# A minibinder against an archaeal hydrogenase maturation protease

The starting design was a 65-residue minibinder with two helices and two strands. It had no reliably modelled position on its target, a hydrogenase maturation protease from Archaea. The structures and binding effects described here, however plausible, are only computed predictions.

Target sequence: MTLLVLGLGNDLLGDDGIGLLAAASLEGHLGSRVEIARSGRSGLYLVEELEGYDDAIILDSVLGEQPGRVRELPAAALRPLGPSAHYAGLPEALALARSAGLRVPGRLRIFAVEIGVVQTIGSTPSLAVRSAVDGLVALVKETASAWGYLPTREAIHA

Starting binder sequence: SNIETVTKDDFLRMFPALVAAAAAVPPAGGEEEERNRRSARRFFDAVMKALDERGTVVINFDFGN

Co-folded model of the target and the binder:
Amino acid sequence: MTLLVLGLGNDLLGDDGIGLLAAASLEGHLGSRVEIARSGRSGLYLVEELEGYDDAIILDSVLGEQPGRVRELPAAALRPLGPSAHYAGLPEALALARSAGLRVPGRLRIFAVEIGVVQTIGSTPSLAVRSAVDGLVALVKETASAWGYLPTREAIHA
Amino acid sequence: SNIETVTKDDFLRMFPALVAAAAAVPPAGGEEEERNRRSARRFFDAVMKALDERGTVVINFDFGN
Repeated sequence: MTLLVLGLGNDLLGDDGIGLLAAASLEGHLGSRVEIARSGRSGLYLVEELEGYDDAIILDSVLGEQPGRVRELPAAALRPLGPSAHYAGLPEALALARSAGLRVPGRLRIFAVEIGVVQTIGSTPSLAVRSAVDGLVALVKETASAWGYLPTREAIHA
Repeated sequence: SNIETVTKDDFLRMFPALVAAAAAVPPAGGEEEERNRRSARRFFDAVMKALDERGTVVINFDFGN
């Protein structure tokens, strides 16, 4: 079994780079059964990024009222008319891909950091949004452990 | 109910919307755009083959916990 941790976003759009930053912080820290990747792609094109993995965790940003707040996006939010435009049609595309015989993740969790609507071209994530990285990392590790990709705490030596 | 039945006509109506959602980021020319076209073609062909063989496909939106 192979887990993909996929950071989404655009490094040129300030806080929208937070998923990419969080994925980068996990590079090399989760063992050989967990692959870390980063992408600026969205929608249907994410199906190709997700193909070949048994499970996936997506790290992204979402428009919200409290920049830096971490949320899990439910499957209902991923339907075409849901609140997240980044994932419009992704559940349909993944379900269609699976029905067509493509190997795609059977378990998917999406963790997103709330960001504001105004982003400065060329900026890095703000302090408020950057402080969410530790929370995202913890959620990824908890999920990977629960899915059997990470050893127990007793098996980890300092 | 997280189960839906998709006909060929349903898919042909969905596919432009799926491609449009994927193009929400400003388009870049060259290698990325060509990779995107190949991905969309591959996905379209796979789903159309399944629909041609079965008449419909059943999809389930329940992603495991």

Each step made substitutions in the working design, meaning the best binder up to that point.

## The binder's helices, strand 2 and the loop beyond

Step 1 made S39D/R54Q in the binder's helix 2. With the starting placement unsettled, neither original residue had identifiable target partners. The variant was expected to show weaker binding than the working design. It also lacked a dependable pose, so no contact could explain the cost of making this helix more negative.

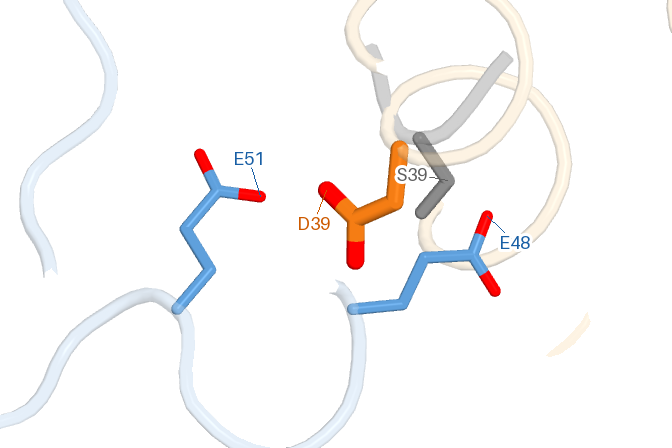
S39D near target E48 and E51, with the old binder laid onto the new pose, the old side chain gray, the new one orange and target residues blue. The close-ups each come from a single predicted structure, whose polar contacts are dashed; the discussion ignores those that don't recur across predictions.

Step 2 shortened a polar side chain in strand 2 through N60S. With N60S in place, predicted binding was weaker than for the working design. The binder's placement stayed uncertain, leaving the cause open.

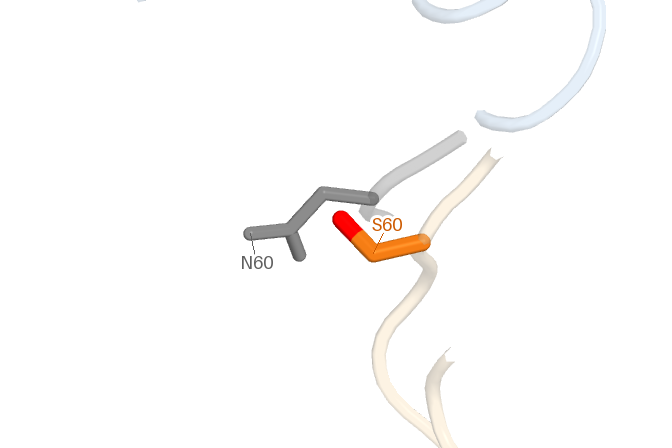
N60S, with no target residue near enough to draw.

Step 3, N36I, exchanged an amide in helix 2 for a branched hydrocarbon. Against the working design, the variant lost on predicted affinity. No clear interface emerged to explain why.

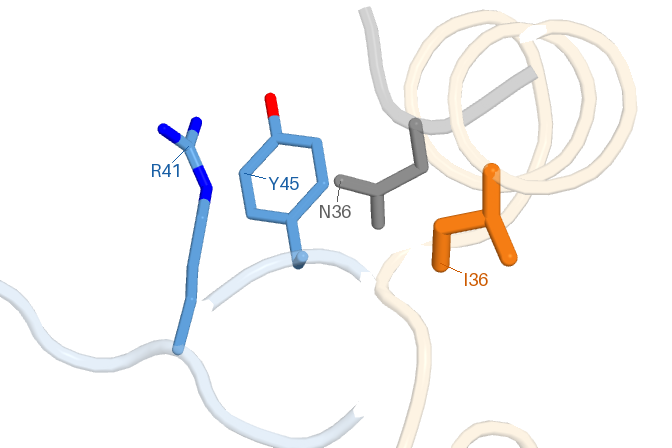
N36I beside target R41 and Y45.

In step 4 the binder was altered by F15L, replacing an aromatic ring in helix 1 with a smaller aliphatic group. Its modelled grip on the target was thereby loosened. The ring may have supported the binder's own packing, though no trustworthy pose backed that inference.

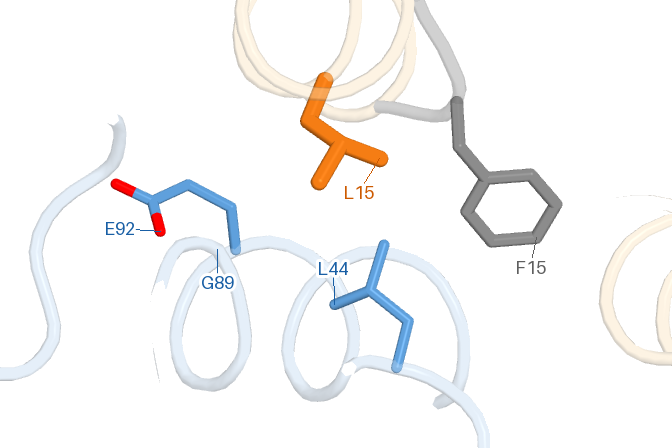
F15L near target L44, G89 and E92, with the old binder laid onto the new pose.

Step 5, R42Y/F61P, changed helix 2 and the loop after strand 2. Computed affinity, with the working design as reference, decreased. The variant found no definite site, and the loss of a positive charge could not be separated from the exchange of a phenyl ring for proline.

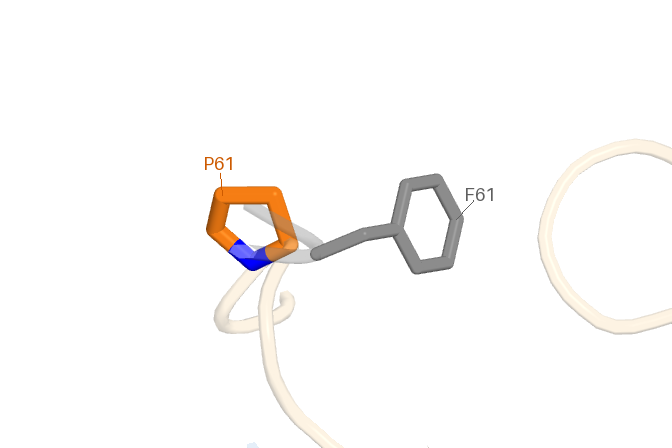
F61P, with the old binder laid onto the new pose and no target residue close enough to show.

Step 6 put two large aromatic residues into helix 2 through R35W/V47Y. The variant was predicted to lose affinity for the target. The added bulk brought no settled docking, and neither substitution could be blamed individually.

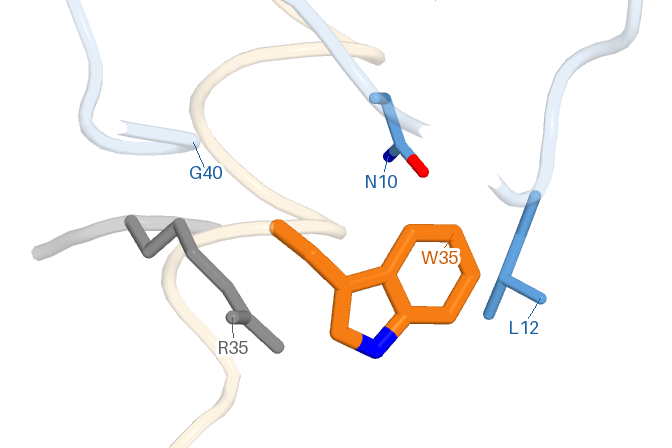
R35W near target N10, L12 and G40, with the old binder overlaid on the new pose.

Step 7 reversed a charge in helix 2 with R35E alone. This variant was expected to bind more weakly than the working design. Both variants lacking binder R35 had fallen behind, suggesting that the arginine was useful, although neither gave reliable contacts.

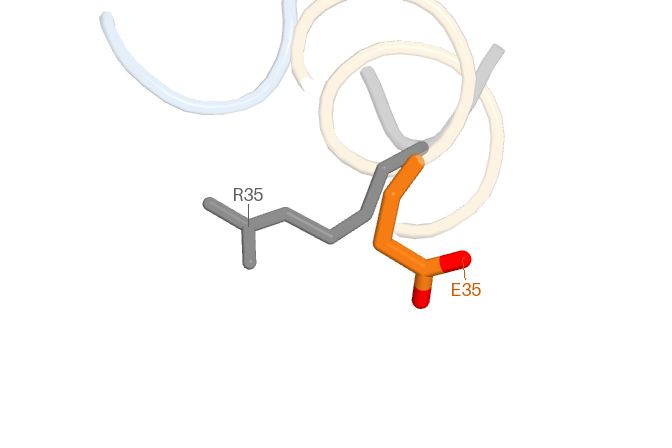
R35E, with the old binder overlaid on the new pose and no target residue within drawing range.

Step 8, F11N/E32Q, placed an amide in each helix. With these in place, modelled binding was weaker than for the working design. The pose remained too uncertain to supply a reason.

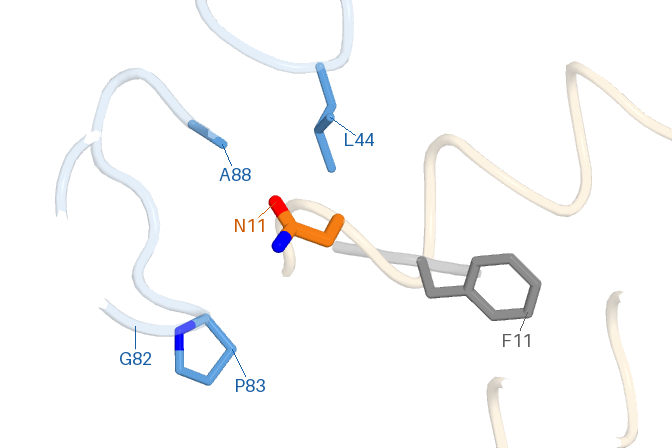
F11N near target L44, G82, P83 and A88, with the old binder laid onto the new pose.

Step 9, F11K/F61W, added a charge to helix 1 and enlarged a ring in the C-terminal loop. The variant lost to the working design on computed affinity, again without a secure placement. Both polar replacements of binder F11 may have removed useful hydrophobic packing, but each came with a second substitution. The starting sequence remained the working design.

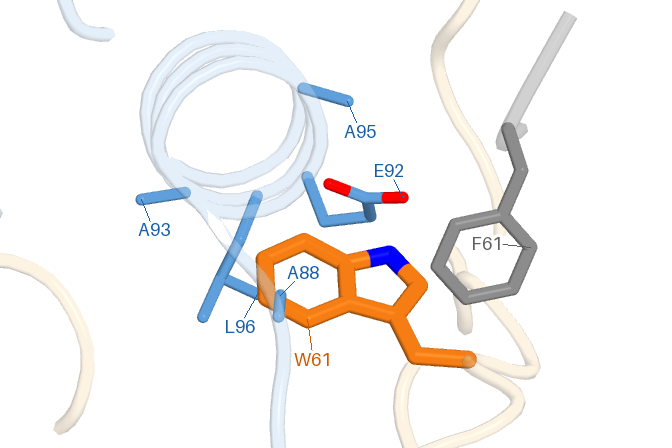
F61W near target A88, E92, A93, A95 and L96, with the old binder laid onto the new pose.

## Helix 1 and the middle of helix 2

In step 10 the binder was altered by A24L, enlarging a helix 1 alanine that had no assignable contacts. Its predicted grip was greatly tightened, and A24L was carried forward. The binder now had a defined pose, in which its L24 just grazed target A85 and A88. Leucine suits such small nonpolar neighbors, but so light a touch hardly explained so large a gain. It may also have steadied the helix in an arrangement that fitted the target.

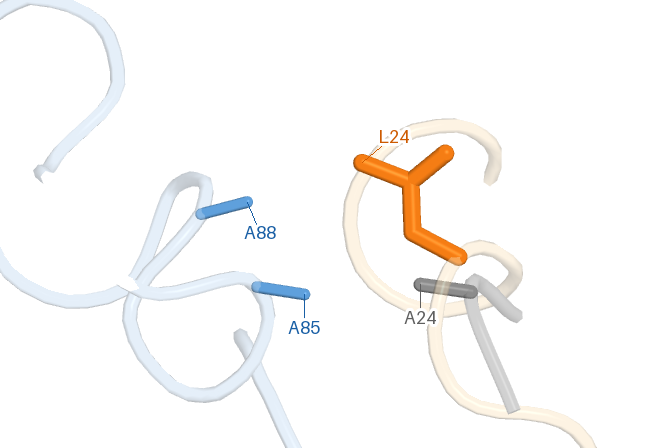
A24L beside target A85 and A88.

Step 11 made S39L in helix 2, where the serine had hydrogen bonded to target R41 and E48. Predicted affinity decreased sharply relative to the working design. The binder could no longer be placed reliably. Leucine's side chain cannot form those bonds, and it probably fitted poorly between two charged partners.

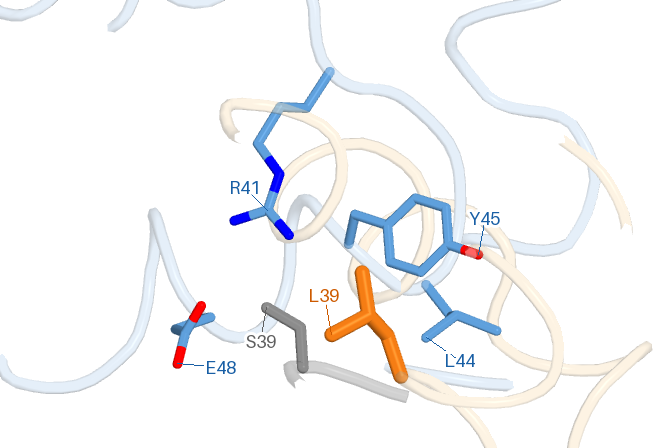
S39L among target R41, L44, Y45 and E48, with the variant laid onto the earlier design's pose.

## Around the target helix from E92 to R98

Step 12 made D10E/N60S. Binder D10, in helix 1, had no persistent target contact, while binder N60 brushed target A95 and R98. The variant was predicted to lose much of the working design's affinity. Its pose became uncertain, a surprisingly large response to mild substitutions that the earlier contacts did not explain.

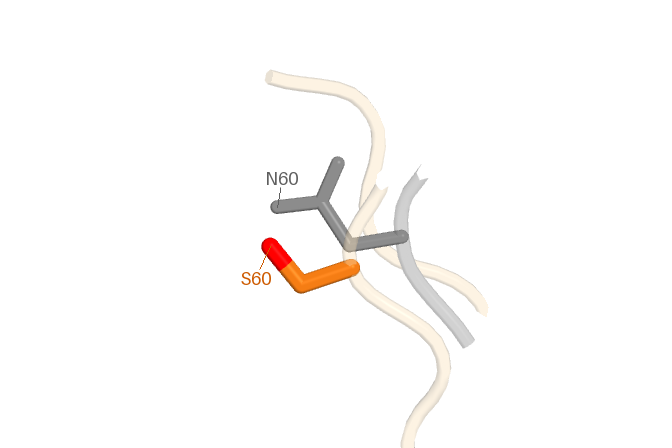
N60S, with no target residue close enough to appear.

Step 13 made M14N in helix 1, where the methionine had rested against target E92. The variant was expected to show far weaker binding than the working design. No dependable pose survived. Methionine can lie along the nonpolar stem of a glutamate, and the shorter, polar asparagine presumably could not replace that packing.

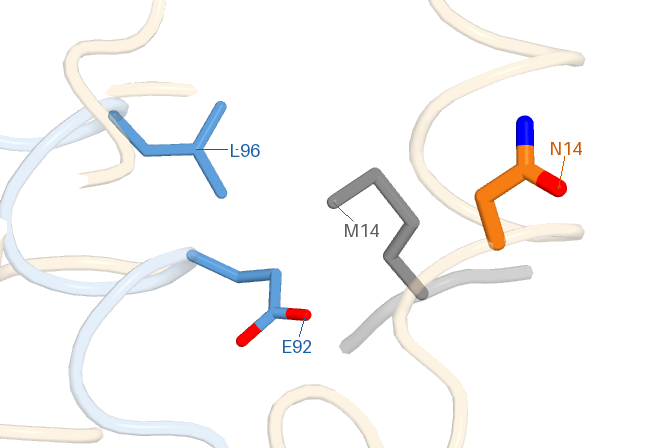
M14N near target E92 and L96, with the variant laid onto the earlier design's pose.

Step 14 made R41Q/N60S. The binder's own R41, in helix 2, had no lasting target partner, and its N60 lightly touched target A95 and R98. With both substitutions in place, predicted binding was stronger, and they joined A24L in the working design.

Binder Q41 still made no regular contact and S60 kept the same faint ones, so the contacts offered no explanation. Removing a charge from an arginine-rich helix may have eased repulsion within the binder. However, R41Q was never tried alone, and the earlier setbacks with N60S came in different sequences, so the credit belonged to the pair.

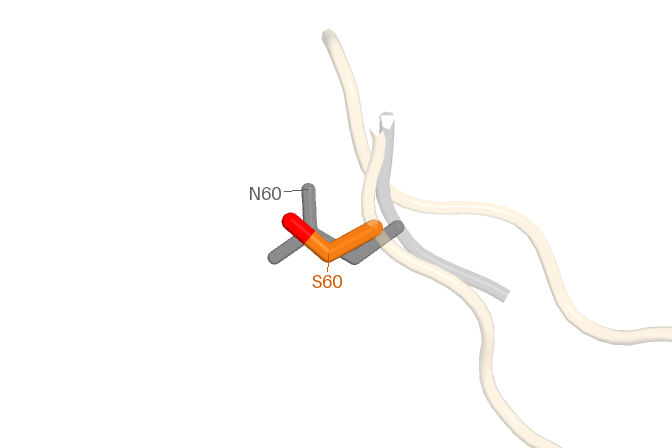
N60S, without any target residue near enough to draw.

## The loop between the helices and the end of helix 2

Step 15 made V25H in the loop after helix 1, where the valine had nestled against target S42 and A85. Against the working design, the variant lost on predicted affinity. Binder H25 retained the contact with target S42 but not A85, while binder N65 gained one with target R109. The compact, nonpolar valine probably fitted this spot better than a polar ring, and the new contact apparently did not compensate.

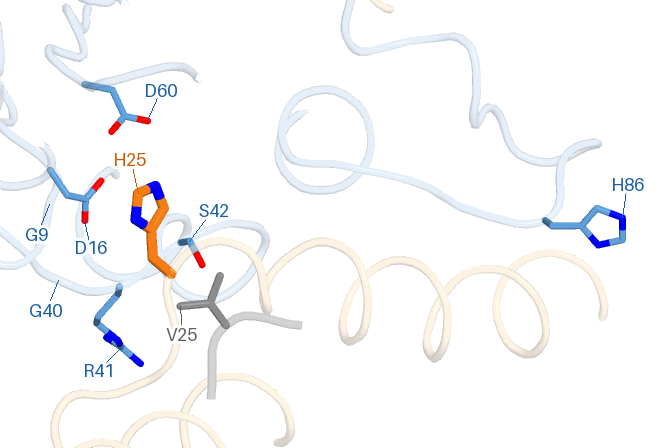
V25H among target residues including G40, R41, S42 and H86.

In step 16 the binder was altered by R54M, replacing an arginine that had hydrogen bonded to the backbone of target S99. Its modelled grip was greatly loosened, and its placement became unreliable. Methionine is also long but cannot donate a side-chain hydrogen bond, which suggested that this bond helped anchor the end of helix 2.

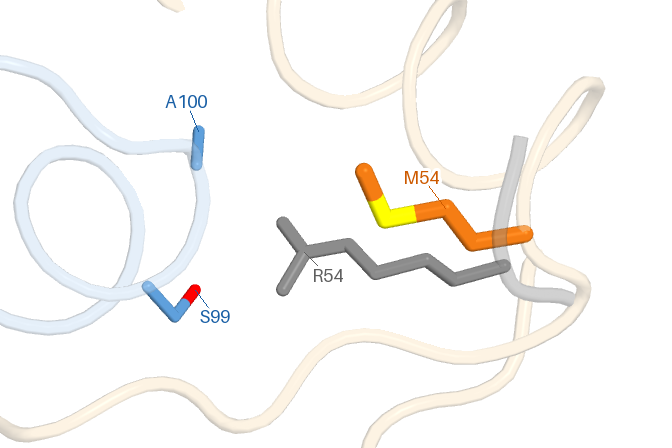
R54M near target S99 and A100, with the variant laid onto the earlier design's pose.

## The whole interface

The best design overall was A24L/R41Q/N60S, from step 14. It had a confidently modelled interface and was predicted to bind far better than the start.

Final binder sequence: SNIETVTKDDFLRMFPALVAAAALVPPAGGEEEERNRRSAQRFFDAVMKALDERGTVVISFDFGN

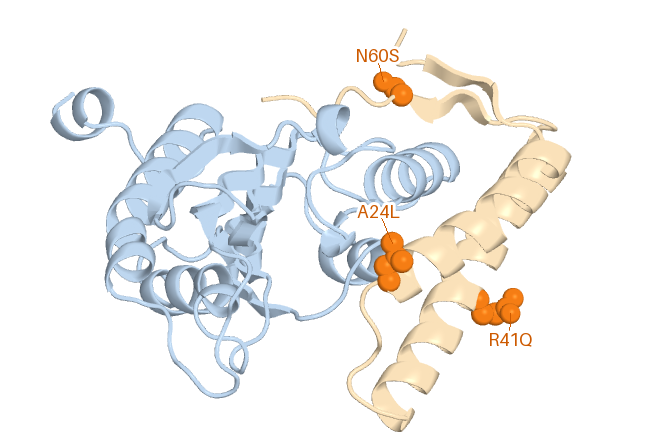
The final complex, with the target pale blue, the binder pale orange and side chains that differ from the start as orange spheres.

The predictions favored a hydrophobic binder face over the target helix running from P91 to A100. Binder V6, F11, M14, F43, V47 and I59 gathered around target L96. Binder F61 lay against target R79, P91, E92 and A95, while binder F63 met target A75, P91, L94 and R98 and formed a backbone hydrogen bond with target L108. Nearby, binder L18, A21, A22 and V25 covered target G89, A88, Y45 and A85, respectively.

Around this patch, the models favored matched polar partners. Binder E4, R35 and R42 formed salt bridges with target R79, E49 and E48, respectively, although R35 also sat near the like charge of target R41. Binder N36 and S39 hydrogen bonded to target R41, with S39 also reaching target E48, and binder R54 held the backbone of target S99. Many of these roles were seen only in the model and never probed individually.

Overall, the predictions favored keeping that nonpolar face and its polar border, with leucine at binder position 24 and the Q41/S60 pair, even though these three made little direct contact. They argued against polar replacements for the packing residues at binder positions 14 and 25, and against hydrophobic replacements for the hydrogen-bonding residues at 39 and 54.